The target is diphthamide biosynthesis protein 3, a small eukaryotic protein that helps build a modified histidine on elongation factor 2. The binder is an antibody Fv.

Target sequence: MGAYYDEIEIEDMVWDAEKRVYHYPCPCGDRFEISRQQLANYEDIATCPSCSLIIRVIYDPVSRHFVR

Starting design: VH: EVQLVESGGGVVQPGRSLRLSCAASEFTFSDYAMHWVRQAPGKGLEWVALIWSDGSKKYYADSVKGRFTISRDNSKNTLYLQMNSLRAEDTAVYYCARLLPTRRRYYYDEDVWGQGTTVTVSS VL: EIVMTQSPAFMSATPGDKVNISCKASQDIRKFLNWYQQKPGEAAIFIIQEASYLAPGISPRFSGSGYGTDFTLTINNIESEDAAYYFCLQFFSAPYTFGGGTKVEIK

Modelled complex:
Amino acid sequence: MGAYYDEIEIEDMVWDAEKRVYHYPCPCGDRFEISRQQLANYEDIATCPSCSLIIRVIYDPVSRHFVR
Amino acid sequence: EVQLVESGGGVVQPGRSLRLSCAASEFTFSDYAMHWVRQAPGKGLEWVALIWSDGSKKYYADSVKGRFTISRDNSKNTLYLQMNSLRAEDTAVYYCARLLPTRRRYYYDEDVWGQGTTVTVSS
Amino acid sequence: EIVMTQSPAFMSATPGDKVNISCKASQDIRKFLNWYQQKPGEAAIFIIQEASYLAPGISPRFSGSGYGTDFTLTINNIESEDAAYYFCLQFFSAPYTFGGGTKVEIK
């Protein structure tokens, strides 16, 4: 078993302008989150604020237009 | 292997209450959001309610909001639906469901549904 | 609440036909839409996940397409065992919502 629930493409996450995070549905009911700041720091793990599940976020670190 | 078994359905008069139960087995119940889905005779599926894995948030369809309460007891692996002020249009088969809607890249993503319990609201 | 409008409500098909079922969302739901099949007297099962991914064990005659608000389930070379109700479900945000369903009968 891997350390993360799944791997997802950054293009499949939804930008939440109020919370300033990308999010994706979590099986606990909440959502996985990763900030543009985290992406700018080359992080690729989105965490759920309500449970211990994590996902790996797949993105191109060279282009990084999602982090602006 | 993963199973959900509903109980508590029956025939009741309008305005009465009923409480549905759903016993979960063969998975870690407390890790998952749980749902109720219903289907009126000869009609389509209607999503009814959702509760987060820790019980901290609940969501309801507009058709039941204010009348139904979803709850869970993680120590008993049991999901509940308290149905108050029942109406004829609440007549349906009620399914307990663990919905896992997202695709898993490396694993099959599987919803689990119970067999359903029938609620009939009539005079 | 996101409204899912599914069409047609009913169709009759002949074995071998190609069948398209439409589902339209009242707002952008990206790819967060699943398709379910429900045969008479049975619980619903996944057939397509996240708009376009075929569920394991489901015939490749089924396919899905769409993104945003307009989605299509396609059944190629339809067979008699495909007679069922078909439903879309959005899971972009709670409350989740099903489409009204499409009853498919085979002549």

The site spans strand residues, including Glu7, Glu9, Val14, Tyr24, Pro25 and Arg31, helical Asp12, and loop residues such as Tyr5, Pro27 and Cys28. Binder residues are marked HC (heavy chain) or LC (light chain), and unmarked residues are the target's. Numbering is sequential along each chain.

Every structure and every effect on binding described here is computed, and none is measured. Each trial mutates the incumbent, the best design so far, and is judged against it.

## Trial 1: CDR-L1

What does LC R30Y do to the starting design?

Result: The mutant is a better predicted binder and becomes the incumbent. LC Arg30 hydrogen-bonds to the backbone of Glu11 and Met13, whereas the tyrosine rests against Val14. HC Trp52 also gains contact with Ser50. An aromatic ring over the nonpolar valine may be worth more than hydrogen bonds from a flexible side chain.

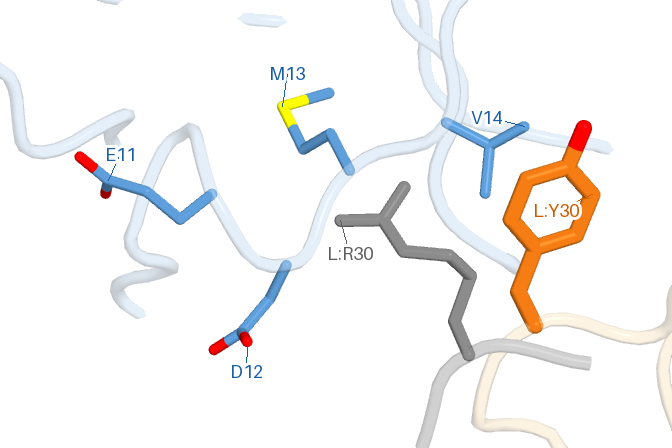
LC R30Y near Glu11, Met13 and Val14, with the old side chain gray, the new one orange and target residues blue. Throughout, dashed lines are the polar contacts of just the one model drawn; the discussion ignores those that don't recur across predictions.

## Trial 2: CDR-L3

How does LC F92L fare?

Result: The calculation disfavors it. Leucine keeps the backbone hydrogen bond to Arg31 but loses the phenylalanine's contact with Val14, probably for lack of reach. A new hydrogen bond from HC Arg105 to the Glu7 backbone does not compensate.

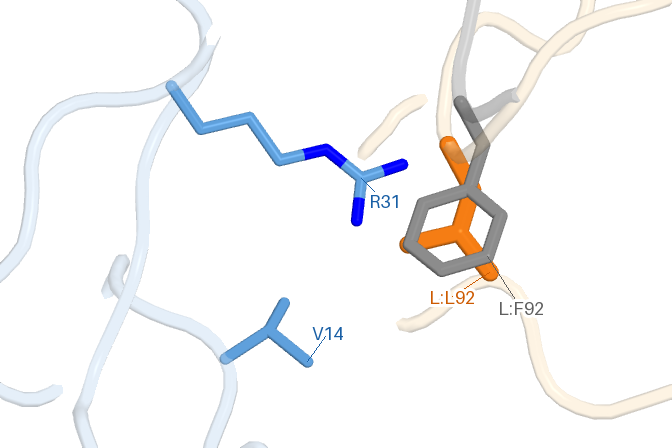
LC F92L with Val14 and Arg31.

## Trial 3: CDR-H2 and CDR-L1

What follows from HC S53V/LC K31T?

Result: The pair is inferior by the score. HC Val53 keeps serine's packing and backbone hydrogen bond with Cys28. LC Lys31 forms a salt bridge with Asp12, while the short, neutral threonine makes no lasting contact. The lost charge pair is the likelier cause, though neither mutation is tested alone.

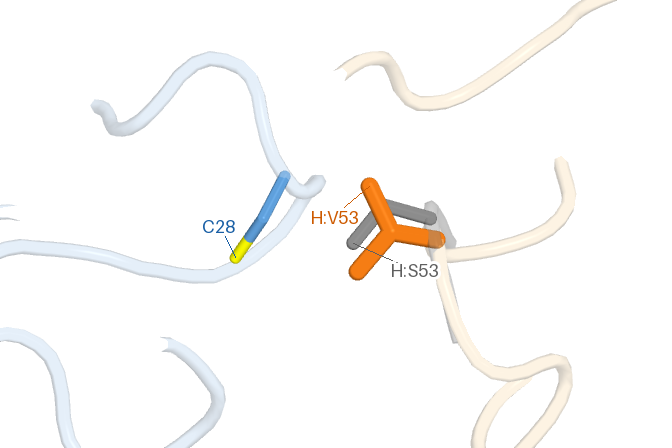
HC S53V beside Cys28.

## Trial 4: CDR-H3 and CDR-L1

How does HC T102I/LC K31V compare?

Result: This design is expected to be a weaker binder. In the incumbent, HC Thr102 lies against Tyr24 and Pro25, and LC Lys31 pairs with Asp12. Valine cannot form that salt bridge, but the mutant's placement is too uncertain to describe new contacts or assign blame.

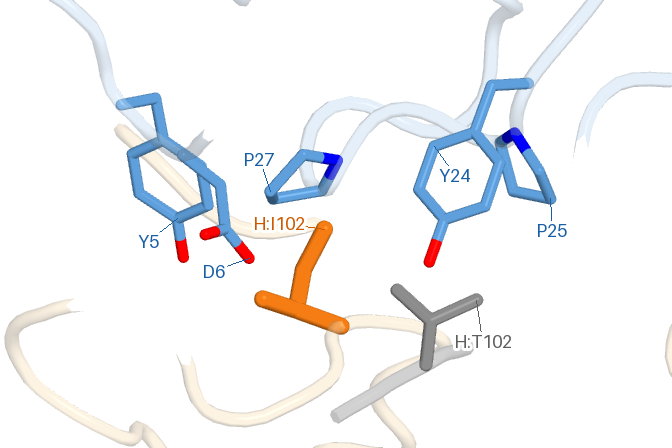
HC T102I near Tyr24, Pro25 and Pro27.

## Trial 5: CDR-H3

What is the effect of HC R104W?

Result: It gives a poorer predicted binder. Both side chains touch Tyr5 and Asp6. Tryptophan also reaches Pro27 but lacks arginine's hydrogen bond to the Tyr5 backbone. That bond, or the positive charge near an acidic stretch, may matter more than added packing.

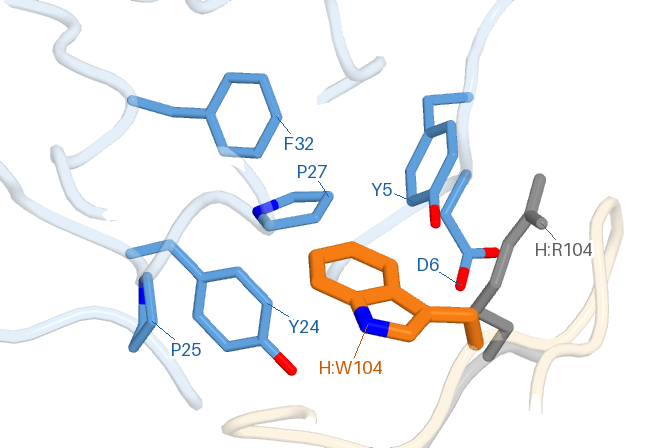
HC R104W with Tyr5, Asp6 and Pro27.

## Trial 6: CDR-H2 and CDR-H3

Where does HC S53W/R105A rank?

Result: It is about level by the score, and the incumbent stays. HC Trp53 keeps serine's Cys28 contacts and adds Ser50 and Cys51. HC Ala105 gives up arginine's salt bridge with Glu9 and backbone hydrogen bond to Asp6. Nearby, HC Arg103 gains Ile8, while HC Thr102 loses Pro25 and HC Arg104 loses Tyr5. Gains and losses may cancel.

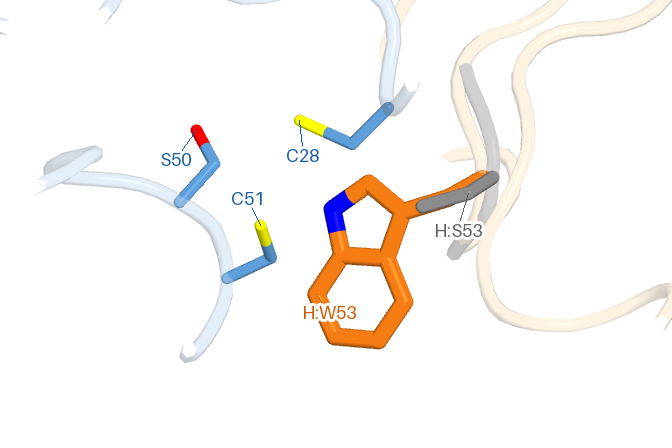
HC S53W with Cys28, Ser50 and Cys51.

## Trial 7: CDR-H2 and CDR-L3

What does HC S53A/LC S93N do?

Result: The calculation favors the pair, and both mutations carry forward. HC Ala53 meets Cys28 just as serine does. LC Ser93 only grazes Arg31, but the longer asparagine hydrogen-bonds to it. That bond is a plausible source of the gain, although the two effects are not separated.

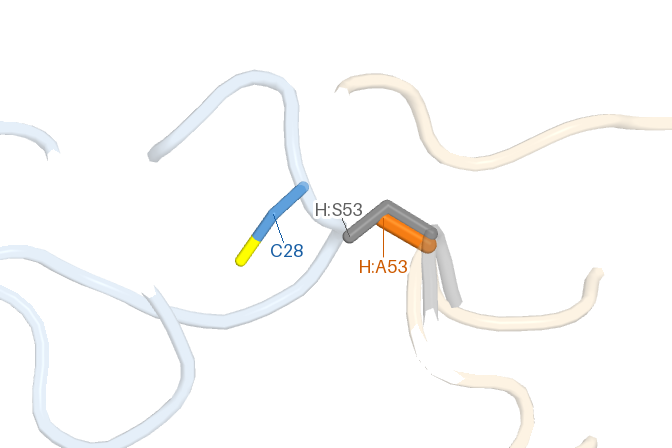
HC S53A beside Cys28.

## Trial 8: CDR-H3

What happens with HC R103K?

Result: The mutant is inferior by the score. Either side chain merely brushes Asp6, so direct contacts do not explain this. However, HC Arg104 loses its hydrogen bond to Tyr5 and HC Arg105 its salt bridge with Glu9, suggesting that HC Arg103 helps position the loop.

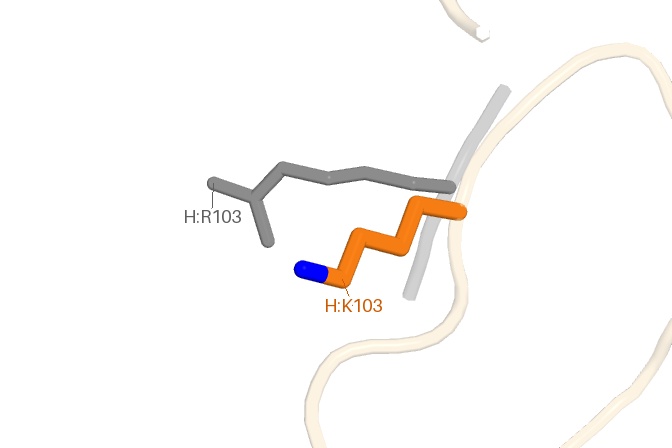
HC R103K, with no target residue close enough to be drawn.

## Trial 9: CDR-L1 and CDR-L3

How does LC Y30R/N93D fare?

Result: A weaker binder is expected. LC Arg30 touches Val14, as the tyrosine does, and hydrogen-bonds to the Glu11 backbone. LC Asp93 turns asparagine's hydrogen bond with Arg31 into a salt bridge. HC Ala33 gains packing against Cys28, but LC Phe32 loses Val14. Poorer aromatic coverage of Val14 would fit Trial 1, leaving the aspartate's own effect unknown.

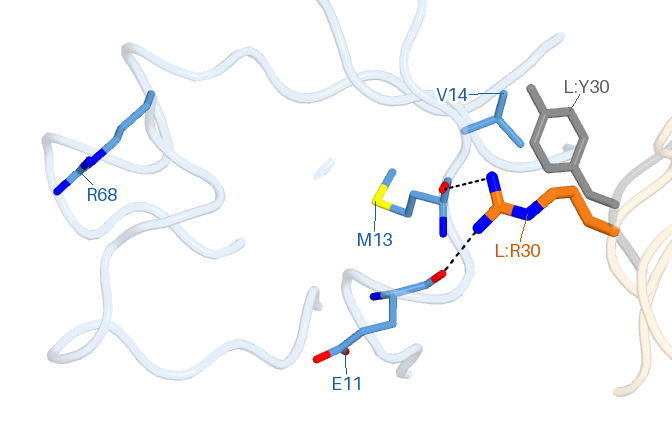
LC Y30R near Glu11, Met13 and Val14.

## Trial 10: CDR-H1 and CDR-H2

What follows from HC D31M/W52Y?

Result: This pair is superior by the score and joins the incumbent. HC Asp31 scarcely meets Pro27 and Cys28, whereas methionine settles against Tyr5 and Leu53. HC Tyr52 keeps tryptophan's packing with Gly29, Asp30 and Ser50 but loses the hydrogen bond to the Gly29 backbone. HC Ala33 gains packing against Cys28. Methionine's hydrophobic contacts may drive the gain, but neither mutation is isolated.

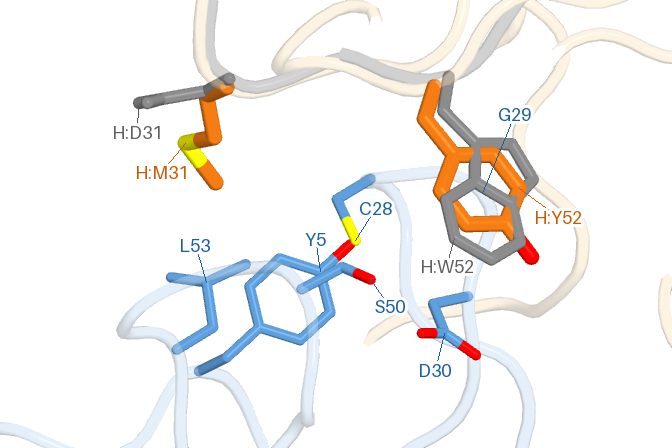
HC D31M/W52Y with Tyr5, Gly29, Asp30, Ser50 and Leu53.

## Trial 11: CDR-H2 and CDR-L3

How does HC D54N/LC F91Y compare?

Result: Predicted binding is essentially unchanged, so neither mutation is kept. HC Asn54 hydrogen-bonds to the backbone of Ser50, which aspartate only skims. LC Tyr91 just reaches Pro25, where phenylalanine has no stable contact. HC Pro101 gains Pro27 and HC Tyr107 gains Met1, but LC Glu50 comes close to Asp12, and repulsion may offset these additions.

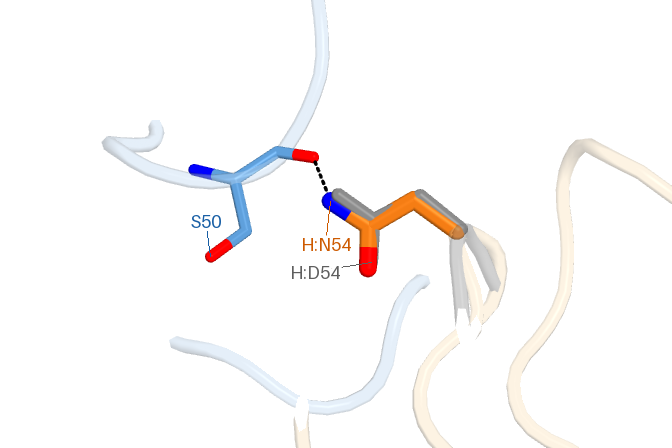
HC D54N beside Ser50.

## Trial 12: CDR-L1

What is the effect of LC Y30T/F32L?

Result: The design is a poorer predicted binder. LC Thr30 still touches Val14, as the tyrosine does. LC Phe32 spans Val14, Tyr24 and Pro25, but leucine retains only Pro25. The smaller side chains probably cover this nonpolar patch less well than the two rings.

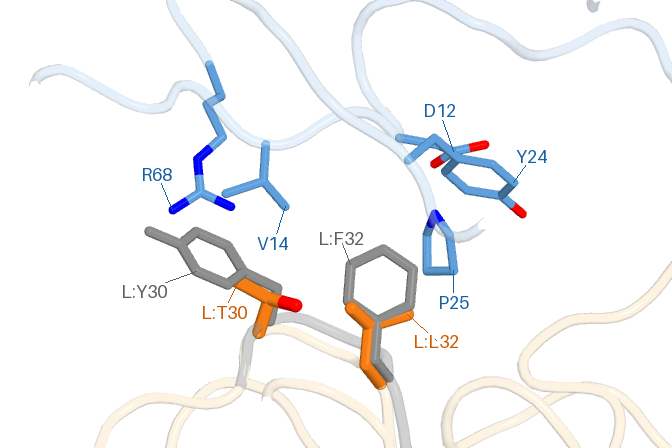
LC Y30T/F32L with Val14, Tyr24 and Pro25.

## Trial 13: CDR-H3

What does HC R104W do in the current incumbent?

Result: It is again disfavored by the calculation. Tryptophan keeps contact with Tyr5 and adds Pro27, but forfeits the hydrogen bond to the Tyr5 backbone. HC Tyr106 gains Asp6, while HC Met31 loses Leu53. The repeat supports a role for arginine's polar tip.

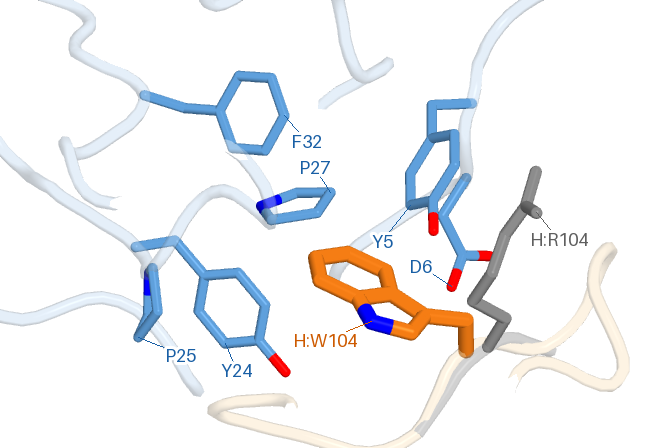
HC R104W near Tyr5, Asp6 and Pro27.

## Trial 14: CDR-L2 and CDR-L3

Where does LC E50F/F92Y rank?

Result: By the score, it is inferior. LC Phe50 replaces glutamate's hydrogen bond to Tyr24 with packing, while LC Tyr92 preserves phenylalanine's contacts with Val14 and Arg31. HC Met31 also loses Tyr5, and HC Tyr106 its hydrogen bond to Glu7. Tyr24 may prefer a polar partner here, but the cause is not isolated.

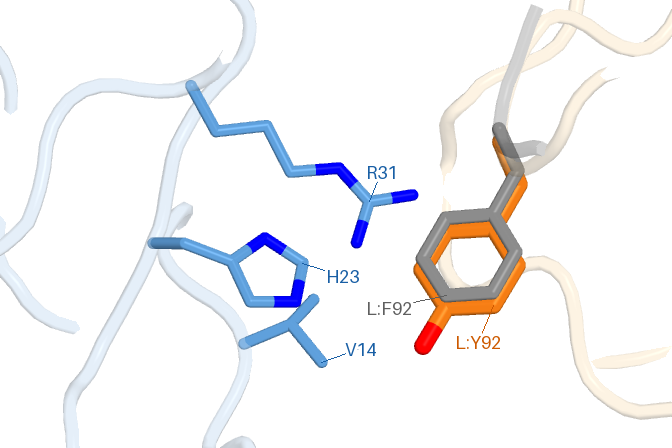
LC F92Y with Val14, His23 and Arg31.

## Trial 15: CDR-H3 and CDR-L1

What happens with HC P101T/LC F32L?

Result: The mutant is expected to bind more weakly. HC Thr101 trades proline's contact with Pro25 for a backbone hydrogen bond to Tyr5. LC Leu32 keeps Val14 and Pro25 but again misses Tyr24. HC Thr102 loses Tyr24 and Pro25, HC Arg103 takes over the Tyr5 hydrogen bond, and HC Arg104 bonds to Asp6 instead. Removing the rigid proline may reshape the loop, adding to the loss of the ring.

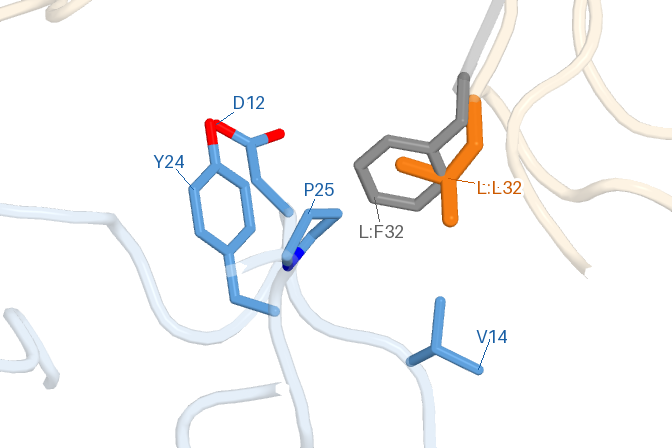
LC F32L with Val14, Tyr24 and Pro25.

## Trial 16: CDR-H3 and CDR-L3

How does HC L100Y/LC F92L fare?

Result: It is a far poorer predicted binder. HC Leu100 hardly reaches Pro27, whereas tyrosine contacts Tyr5, Pro25, Cys26 and Pro27 and hydrogen-bonds to the Pro25 backbone. HC Arg103 gains a salt bridge with Asp12. Yet HC Ala33 loses packing against Cys28, HC Pro101 loses Pro25, and HC Arg104 loses its Tyr5 hydrogen bond. LC Leu92 again misses Val14, a mutation already disfavored alone. The bulky tyrosine may deepen the loss by displacing its neighbors.

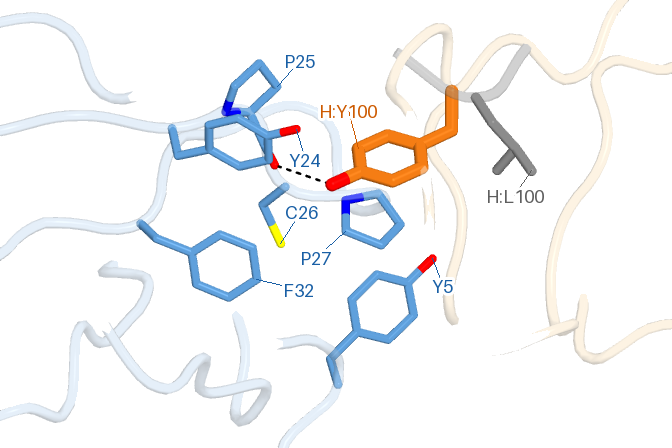
HC L100Y with Tyr5, Pro25, Cys26 and Pro27.

## The overall best

The best design comes from Trial 10 and carries HC D31M/W52Y/S53A and LC R30Y/S93N. It is a far better predicted binder than the start, and its interface is modelled with confidence.

Final design: VH: EVQLVESGGGVVQPGRSLRLSCAASEFTFSMYAMHWVRQAPGKGLEWVALIYADGSKKYYADSVKGRFTISRDNSKNTLYLQMNSLRAEDTAVYYCARLLPTRRRYYYDEDVWGQGTTVTVSS VL: EIVMTQSPAFMSATPGDKVNISCKASQDIYKFLNWYQQKPGEAAIFIIQEASYLAPGISPRFSGSGYGTDFTLTINNIESEDAAYYFCLQFFNAPYTFGGGTKVEIK

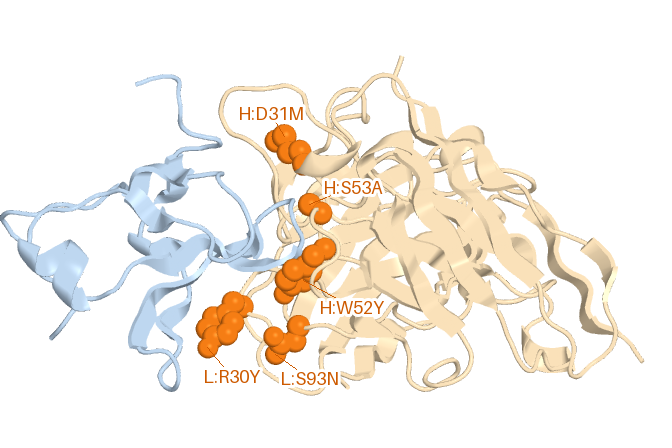
The final complex, with the target pale blue, the binder pale orange and side chains that differ from the start as orange spheres.

## What this target wants

The predictions favor aromatic coverage of Val14, Tyr24 and Pro25, supplied by LC Tyr30, LC Phe32 and LC Phe92, with HC Pro101 and HC Thr102 alongside. HC Ala33 and HC Ala53 hold Pro27 and Cys28 through backbone hydrogen bonds, and the bond at HC position 53 survives every side chain tried. The favored design also sets HC Tyr32 against Pro27, aromatic HC Tyr52 over Gly29, Asp30 and Ser50, and hydrophobic HC Met31 against Tyr5 and Leu53.

Its polar contacts pair LC Lys31 with Asp12, HC Arg105 with Glu9, HC Tyr106 with Glu7, LC Glu50 with Tyr24 and LC Asn93 with Arg31, though none is tested alone. Single mutations support keeping arginine at HC positions 103 and 104.

The predictions argue against replacing the light-chain rings with smaller side chains and, less directly, against removing the charge at LC position 31. They also discourage bulky aromatics at HC position 104 and possibly HC position 100, where new contacts come at the expense of existing ones.